# A minibinder on the DUF2867 domain-containing protein

The target is a DUF2867 domain-containing protein, perhaps one domain of it.

Target sequence: METVLPGAHYTDTFSRPINETATPEQWARALFGDVPGPGARLIWRGLLGLRLSRGPSAETVAGWRIAERGDDWIRLETTSWFLTANLLVTAADDRLTLSTYLRYDRRIGYLVWPPLSAVHRRLAPGLLRDAKLRP

Starting design, a 79-residue minibinder: NDDEKDLIEFKQTQKLGNTTIRVRALLKVIGAFFPEVLSLRAEIEKKDDDDDDDVKVIVIDYPNADDLDDAIMLILLAQ

Co-folded model of the target and the binder:
Amino acid sequence: METVLPGAHYTDTFSRPINETATPEQWARALFGDVPGPGARLIWRGLLGLRLSRGPSAETVAGWRIAERGDDWIRLETTSWFLTANLLVTAADDRLTLSTYLRYDRRIGYLVWPPLSAVHRRLAPGLLRDAKLRP
Amino acid sequence: NDDEKDLIEFKQTQKLGNTTIRVRALLKVIGAFFPEVLSLRAEIEKKDDDDDDDVKVIVIDYPNADDLDDAIMLILLAQ
Repeated sequence: METVLPGAHYTDTFSRPINETATPEQWARALFGDVPGPGARLIWRGLLGLRLSRGPSAETVAGWRIAERGDDWIRLETTSWFLTANLLVTAADDRLTLSTYLRYDRRIGYLVWPPLSAVHRRLAPGLLRDAKLRP
Repeated sequence: NDDEKDLIEFKQTQKLGNTTIRVRALLKVIGAFFPEVLSLRAEIEKKDDDDDDDVKVIVIDYPNADDLDDAIMLILLAQ
């Protein structure tokens, strides 16, 4: 797991129990949607400058590229001009875990990410609580 | 049960030069923002390239933290 993003400067995880069985991709789409929503467009694309695909695709979740799929995890990735970002959604051991890995490719990341990380930490717990699998 | 999905285990690692800060917290989601902090522990690890061979590790428990982000900010400012 240390190799998700070599050289990451910031990582976090948020984890909750689950009693439903679904693929990691199904959980990722439950968390974030198939296309980037208004919040994703404002925060991820607008403030962080992250590249997000616009439409739904089998190769994206909420605009993030699906980089790898495992049996109980899915790795999403994108970049901006100053940072490389990975999200890992793991559904294993009756737990749903959202992991975030960031590497600052330029020093301005040390200035920009800290205030936005607070927004991230305030929103992620509710996102995990409210994720609902589709019928 | 439904009550269990309100309990979120949180971990964070930040690397700042020779300092690594690790935070663990148990959170309870009440609304859309500002989860309640039930427990929080921080470990601050400092490495010195000078030949002291020591990695200094400071452990701080925050049993009464009001806000996760305020606690993290105070830990960072203390560095």

Every structure here is computed, and every outcome is a predicted change in binding, not a measured one.

## Helix 1, strand 1 and helix 2

**Step 1.** The starting design is the first incumbent, and the swaps are Lys5→Asp, Gln14→Phe and Asp69→Glu. Together they are expected to strengthen the complex with the target, so all three are carried forward. In helix 1, Lys5 lay against the target's Arg16 and Arg129, with the like-charged Lys132 nearby; Asp5 only grazes the target's Arg16 and Pro17. In strand 1, Gln14 rested on the target's Tyr10, whereas Phe14 finds no steady partner. On helix 2, residue 69 keeps its salt bridge with the target's Arg121 but gives up the one with Arg122. Glu probably works here because it preserves a negative charge facing arginines. No single swap can claim the gain.

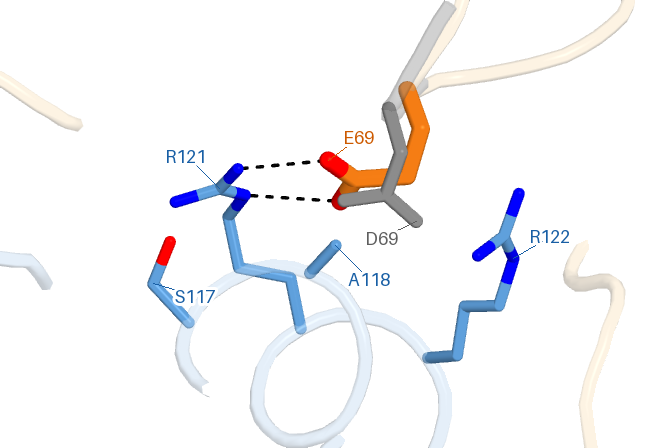
Asp69→Glu beside the target's Ser117, Ala118, Arg121 and Arg122; the old side chain is gray, the new one orange and the target's residues blue. Throughout, dashed lines are the polar contacts of just the one model drawn; the text goes by what most predictions agree on, which may be fewer bonds.

Step 2. If Asp5→Lys, Asp49→Glu and Tyr62→Leu are tested together, they should come out behind the incumbent, which stays as it was. Lys5 recovers its contacts with the target's Arg16 and Arg129. Position 49, in a loop, and position 62, in strand 4, touch nothing on the target before or after. Elsewhere, the binder's Gln12 loses a hydrogen bond to the backbone of the target's Thr11. That loss may contribute, but the contacts don't settle which swap is responsible.

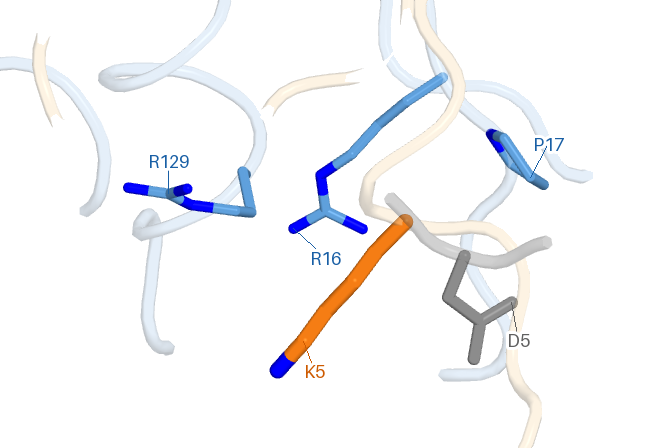
Asp5→Lys beside the target's Arg16, Pro17 and Arg129.

Step 3. When Glu9→Leu, Phe33→Trp and Glu69→Asn are introduced, the complex with the target is predicted to be weaker, and the incumbent stands. In strand 1, Leu9 keeps the backbone hydrogen bond with the target's Ser15 but loses Glu9's salt bridge with Arg95. In its loop, Trp33 still meets the target's Leu123 but no longer Arg122. On helix 2, Asn69 hydrogen-bonds to the target's Arg121 and to the backbone of Ala118, without a salt bridge. The likely cost is two negative charges removed from in front of arginines.

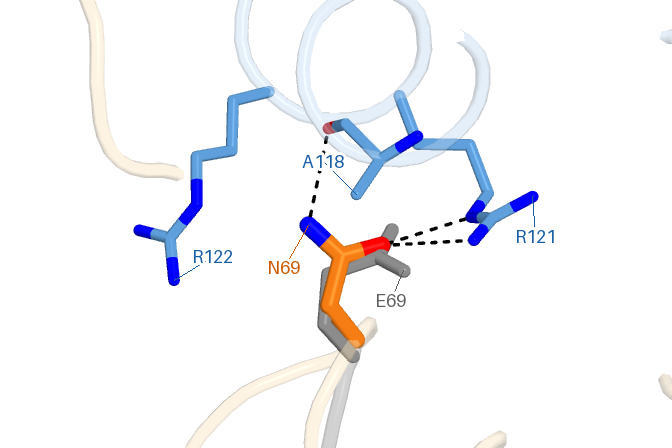
Glu69→Asn beside the target's Ala118, Arg121 and Arg122.

## Strand 1 and the residues around it

Step 4. Next come Lys11→Pro, Leu27→Phe and Ile72→Leu, binder against the target: a large predicted regression from the incumbent, which is kept. The model finds no dependable placement for this variant, so only the old contacts can be read. Lys11, in strand 1, shared a backbone hydrogen bond with the target's Thr13; Leu27, in strand 2, rested on the target's Phe14; Ile72, on helix 2, lay against Arg121. Proline's constrained backbone is a poor fit for strand pairing, which may be part of the trouble.

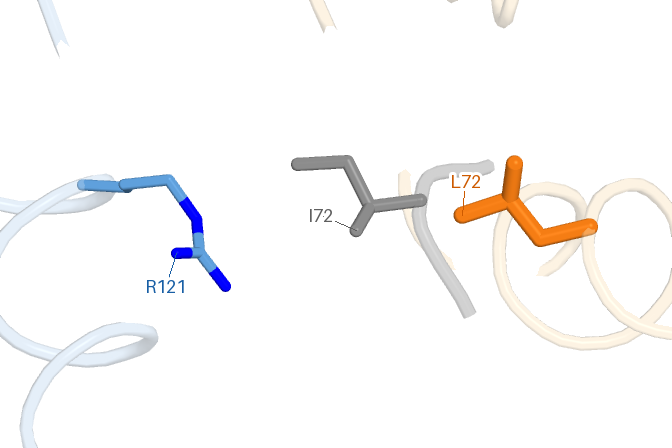
Ile72→Leu, laid onto the earlier design's pose, beside the target's Arg121.

Step 5. Asp6→Glu, Phe10→Lys and Gln12→His are together expected to weaken the complex with the target greatly, and none is kept. Again the variant has no trustworthy pose. In the incumbent, Asp6 on helix 1 just brushes the target's Arg129. In strand 1, Phe10 covers the target's Phe14 and Arg121, while Gln12 touches Tyr10, Thr11 and Asp12 and hydrogen-bonds to the backbone of Thr11. A lysine at position 10 would probably set one positive charge near another, that of the target's Arg121.

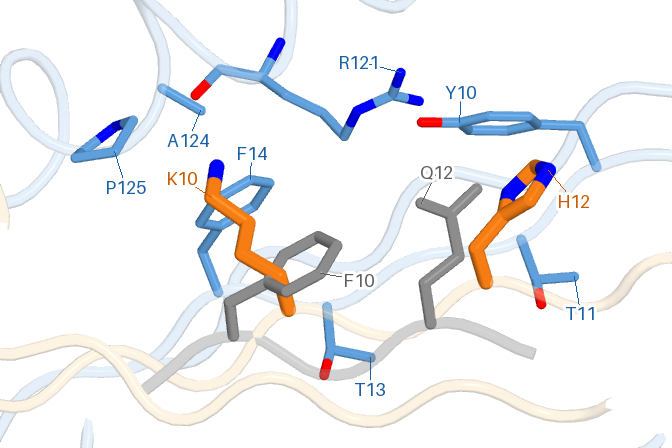
Phe10→Lys and Gln12→His, laid onto the earlier design's pose, near the target's Tyr10, Thr11, Phe14 and Arg121.

Step 6. If Phe10→Ser, Ile30→Val and Pro35→Leu are tested, they should come out behind the incumbent, so the design is unchanged. Ser10 still touches the target's Phe14 but no longer reaches Arg121. In the loops, Val30 loses a faint brush with the target's Arg129, and Leu35 keeps Pro125 while losing Arg122. The binder's Thr13 gains a backbone hydrogen bond with the target's Thr11, evidently not enough to compensate. Serine is small and polar, so it likely covers this patch less well than phenylalanine.

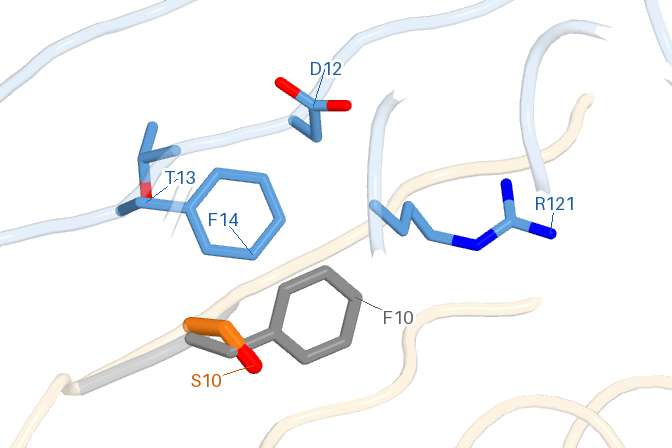
Phe10→Ser beside the target's Asp12, Thr13, Phe14 and Arg121.

Step 7. When Glu9→Asp, Val29→His and Asp67→Glu are introduced, the complex with the target is predicted to be much weaker, and the incumbent remains. The whole pose shifts. Asp9 keeps its backbone hydrogen bond with the target's Ser15 but loses the salt bridge with Arg95, perhaps because aspartate is shorter. In its loop, His29 hydrogen-bonds to the target's Arg129 but leaves Pro125. On helix 2, Glu67 loses the salt bridge with the target's Arg122, which the binder's Asp66 takes up instead.

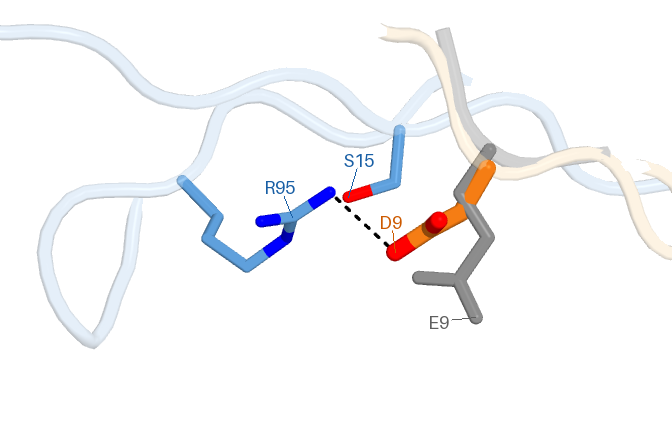
Glu9→Asp beside the target's Ser15 and Arg95.

## Strand 1 and the loop phenylalanines

Step 8. The swaps are Ile8→Gln, Phe33→Val and Phe34→Tyr, binder against the target: a large predicted regression from the incumbent, which carries on unaltered. No reliable pose emerges. In strand 1, Ile8 had nestled against the target's Phe14, Arg16 and Pro125. In the loop, Phe33 touched the target's Arg122 and Leu123, and Phe34 touched Arg122. Glutamine is polar where isoleucine is greasy, so it probably suits the surface around the target's Phe14 and Pro125 less well.

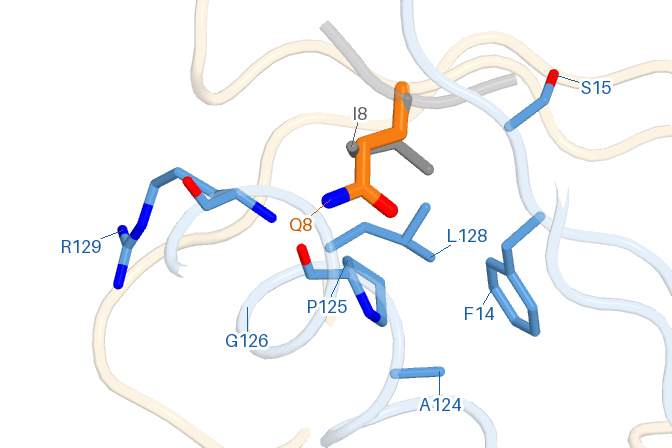
Ile8→Gln, laid onto the earlier design's pose, near the target's Phe14, Pro125, Leu128 and Arg129.

Step 9. Gln12→Phe, Val29→Gln and Phe33→Leu are expected to weaken the complex with the target greatly, and they are dropped. The new placement can't be trusted, so the old contacts must serve. Gln12 hydrogen-bonds to the backbone of the target's Thr11, Val29 rests on Pro125 and Arg129, and Phe33 meets Arg122 and Leu123. A phenylalanine side chain cannot make Gln12's hydrogen bond, which is one plausible cost among three swaps.

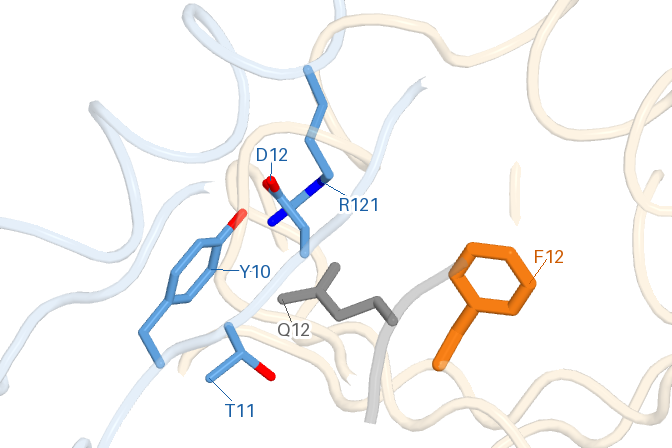
Gln12→Phe, laid onto the earlier design's pose, beside the target's Tyr10, Thr11, Asp12 and Arg121.

Step 10. If Glu9→Ser, Phe10→Arg and Ile72→Glu are tested, they should come out far behind the incumbent, which holds its place. Once more the model gives no firm pose. What is at stake is Glu9's salt bridge with the target's Arg95, Phe10's cover over Phe14 and Arg121, and Ile72's contact with Arg121. Ser9 gives up a useful negative charge and Arg10 adds a positive one near the target's Arg121; both probably hurt.

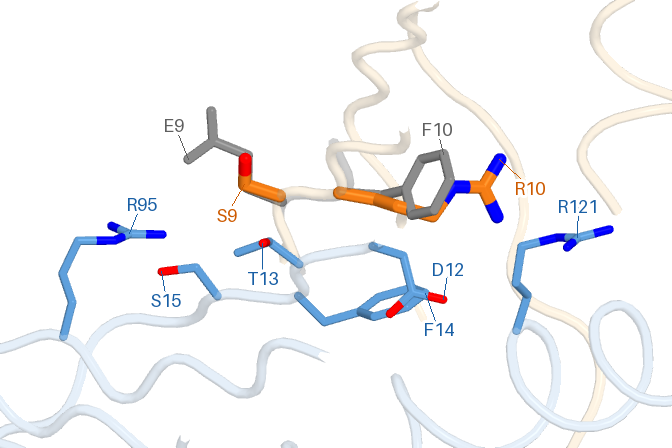
Glu9→Ser and Phe10→Arg near the target's Phe14, Ser15, Arg95 and Arg121.

Step 11. When Ile8→Trp, Phe33→Asp and Glu69→Gln are introduced, the complex with the target is predicted to be weaker, and the incumbent is retained. Trp8 spreads over the target's Arg16, Pro125, Leu128 and Arg129 but leaves Phe14. Asp33 merely grazes Arg129. Gln69 hydrogen-bonds to the target's Arg121 and to the backbone of Ala118, yet its salt bridge is gone, as is the one between the binder's Glu9 and the target's Arg95. Losing both charge pairs likely outweighs two backbone hydrogen bonds gained along strand 1.

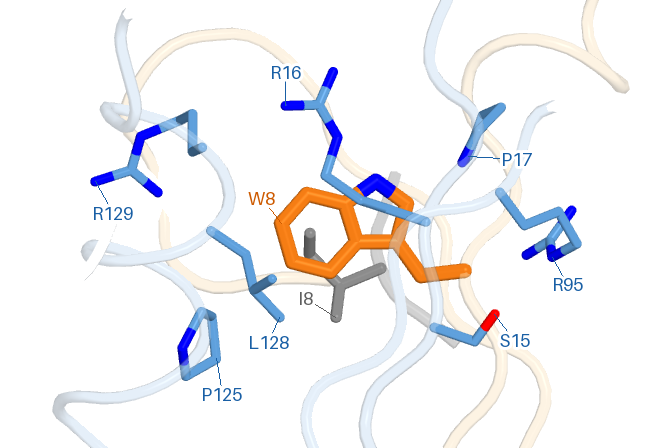
Ile8→Trp beside the target's Arg16, Pro125, Leu128 and Arg129.

## Helix 2 and the target's arginines

Step 12. Now Phe10→Tyr, Leu68→Asp and Glu69→Leu, binder against the target: a large predicted regression from the incumbent, which is not replaced. Tyr10 keeps Phe10's contacts with the target's Phe14 and Arg121. On helix 2, Asp68 forms a salt bridge with the target's Arg122, and the binder's Asp70 forms one with Arg121. Against that, Asp67 loses its salt bridge with Arg122, and Leu69 cannot replace Glu69's charge. With charge pairs both made and broken, the contacts don't explain so large a drop.

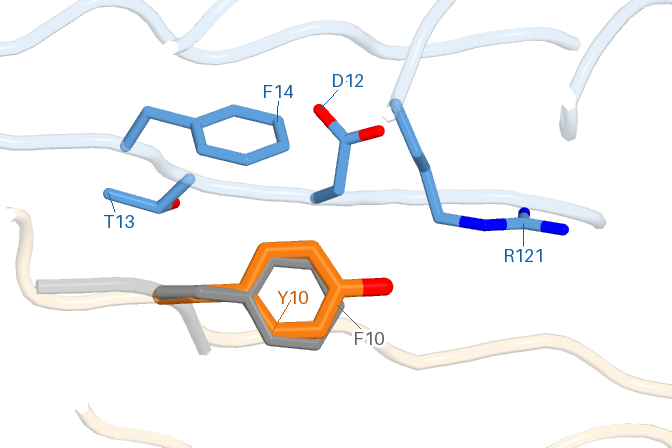
Phe10→Tyr beside the target's Asp12, Thr13, Phe14 and Arg121.

Step 13. Ile30→Leu, Leu68→His and Glu69→Ala are expected to weaken the complex with the target greatly, so the incumbent stays. There is no dependable pose. Ile30, in its loop, and Leu68, on helix 2, only skim the target's Arg129 and Arg121 respectively. Glu69 does far more, touching Ala118, Arg121 and Arg122 and pairing its charge with Arg121. Alanine is small and uncharged, so its arrival at position 69 is a likely part of the loss.

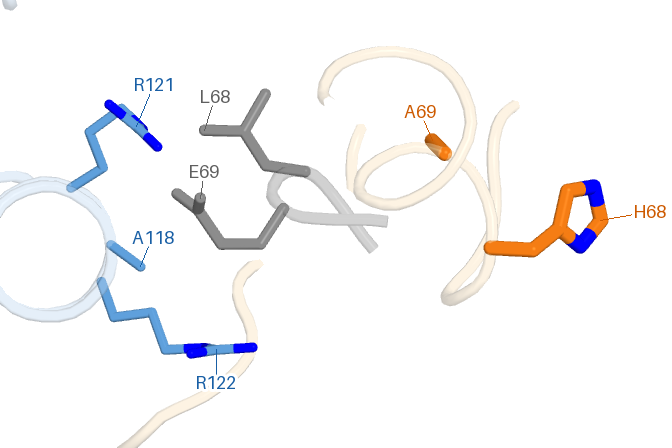
Leu68→His and Glu69→Ala, laid onto the earlier design's pose, beside the target's Ala118, Arg121 and Arg122.

Step 14. If Asp5→Lys, Thr13→Ile and Ala65→Leu are tested, they should come out ahead of the incumbent, and all three are carried forward. Lys5 again lies on the target's Arg16 and Arg129. In strand 1, Ile13 makes a backbone hydrogen bond with the target's Thr11, which Thr13 only grazed. On helix 2, Leu65 reaches Arg122, where Ala65 touched nothing. The binder's Phe14 now meets the target's Tyr10 and Trp113. Asp67's salt bridge with Arg122 is lost, but the added nonpolar contact probably outweighs it. Lys5 fared worse in other company at Step 2, so its own share is unclear.

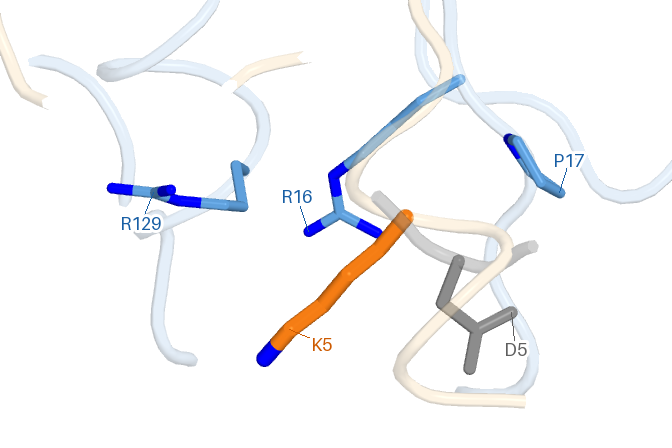
Asp5→Lys beside the target's Arg16, Pro17 and Arg129.

## Strand 1 and the helix ends

Step 15. When Phe10→Met, Val55→Ile and Glu69→Asp are introduced, the complex with the target is predicted to be no different, and the incumbent is kept. Met10 touches the same target residues, Phe14 and Arg121. Position 55, in strand 4, is away from the target either way. Asp69 holds both salt bridges, with Arg121 and Arg122, but loses Ala118. Each contacting swap preserves the character of the old side chain, large and nonpolar or negatively charged, which may be why little changes.

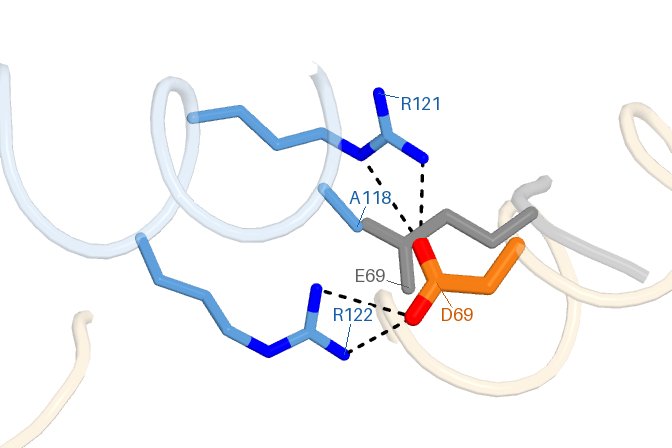
Glu69→Asp beside the target's Ala118, Arg121 and Arg122.

Step 16. The swaps are Lys15→Gln, Gly17→Pro and Glu69→Asp, binder against the target: a large predicted regression from the incumbent, which is unchanged. The pose is not reliable. In strand 1, Lys15 shares a backbone hydrogen bond with the target's His9 and rests on it; Gly17, in the next loop, skims Tyr110. Asp69 belonged to a set that came out level in Step 15, so suspicion falls on the other two. Proline is much more rigid than glycine, a possible reason.

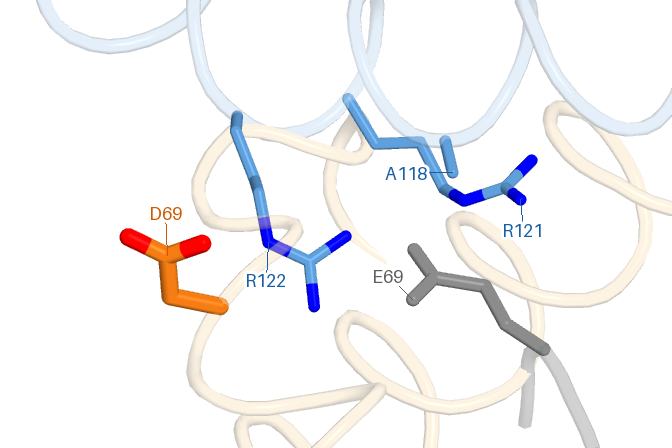
Glu69→Asp, laid onto the earlier design's pose, beside the target's Ala118, Arg121 and Arg122.

Step 17. Ile8→Ser, Glu9→Gln and Lys11→Asn are expected to weaken the complex with the target greatly, and none is adopted. All three sit in strand 1, and no firm pose survives them. Ile8 had covered the target's Phe14, Arg16 and Pro125, Glu9 had paired with Arg95, and Lys11 had shared a backbone hydrogen bond with Thr13. Gln9 is uncharged and cannot form that salt bridge, a likely cost alongside the loss of Ile8's greasy surface.

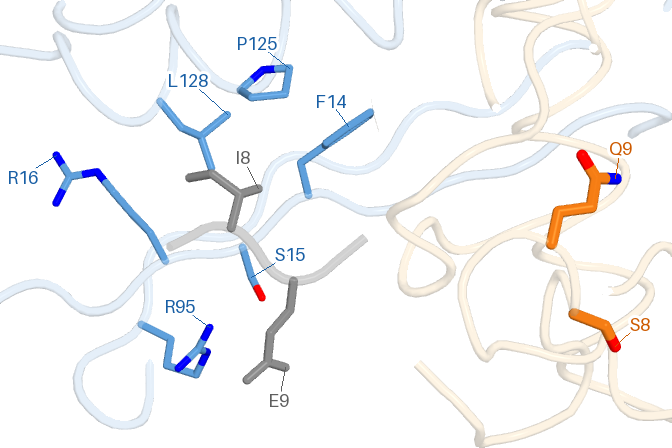
Ile8→Ser and Glu9→Gln, laid onto the earlier design's pose, near the target's Phe14, Ser15, Arg95 and Pro125.

Step 18. If Lys5→Gln, Ile30→Tyr and Leu68→Gln are tested, they should come out far behind the incumbent, which stands. Gln5 only grazes the target's Arg16, Pro17, Asn19 and Arg129, perhaps because it is shorter than lysine. Tyr30 brushes Arg129 much as Ile30 did, and Gln68 touches nothing. Farther off, the binder's Phe14 loses the target's Tyr10 and Trp113, and Gln12 loses a hydrogen bond to Arg121. The contacts don't show how these swaps cause those distant losses.

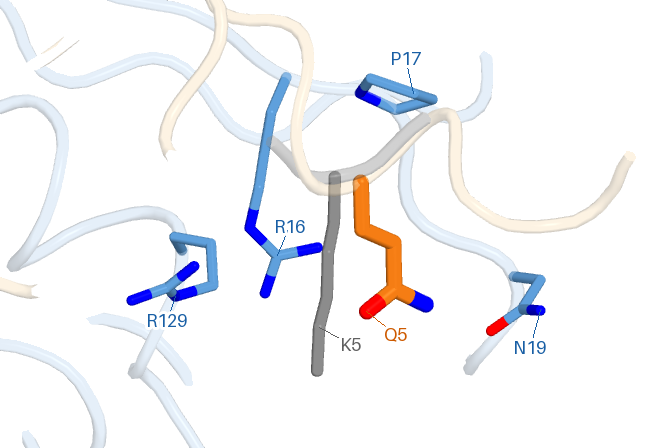
Lys5→Gln beside the target's Arg16, Pro17, Asn19 and Arg129.

## The final design

The overall best is the design from Step 14, predicted to bind far better than the start. It differs from the start by Thr13→Ile, Gln14→Phe, Ala65→Leu and Asp69→Glu; position 5 is back to lysine.

Final design: NDDEKDLIEFKQIFKLGNTTIRVRALLKVIGAFFPEVLSLRAEIEKKDDDDDDDVKVIVIDYPNLDDLEDAIMLILLAQ

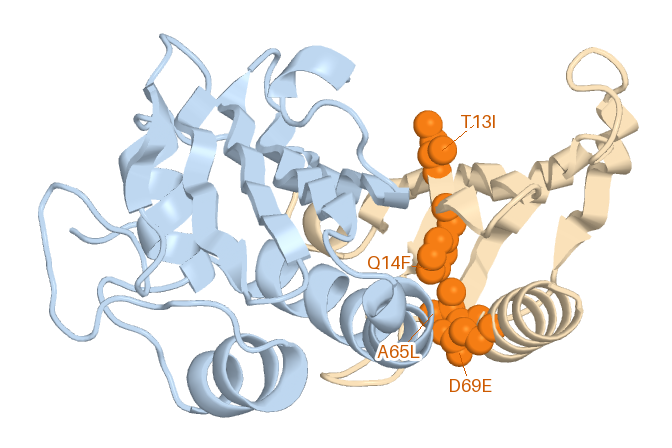
The whole final complex, with the target pale blue, the binder pale orange and the side chains that differ from the start as orange spheres.

## What this target wants from a binder

The predictions favor a strand that pairs with the target's residues 9 to 15, backed by a helix that faces its arginines. Along that strand, position 8 favors a mid-sized greasy side chain: glutamine, serine and tryptophan all sat in losing sets. Position 9 favors glutamate, since every replacement lost or put at risk the salt bridge with the target's Arg95. Position 10 favors a large, uncharged side chain; methionine came out level, while lysine, arginine and serine fell behind. Tyrosine's case is clouded by its companions. Position 12 favors glutamine over histidine or phenylalanine, and proline is best avoided at position 11. Isoleucine at 13 and phenylalanine at 14 both belong to winning sets, though neither was isolated.

On helix 2, position 69 favors a negative charge facing the target's Arg121 and Arg122. Glutamate and aspartate look close, while asparagine, glutamine, leucine and alanine all appeared in weaker designs. Leucine at 65 adds nonpolar contact with Arg122, again without isolated proof.

Other positions are less certain. Valine at 29 and phenylalanine at 33 were never replaced without a predicted loss, but always in company. Position 5 remains open: aspartate and lysine each appeared in a winning set, and glutamine only in a losing one. Since swaps came in threes, these are leanings to test one at a time, not rules.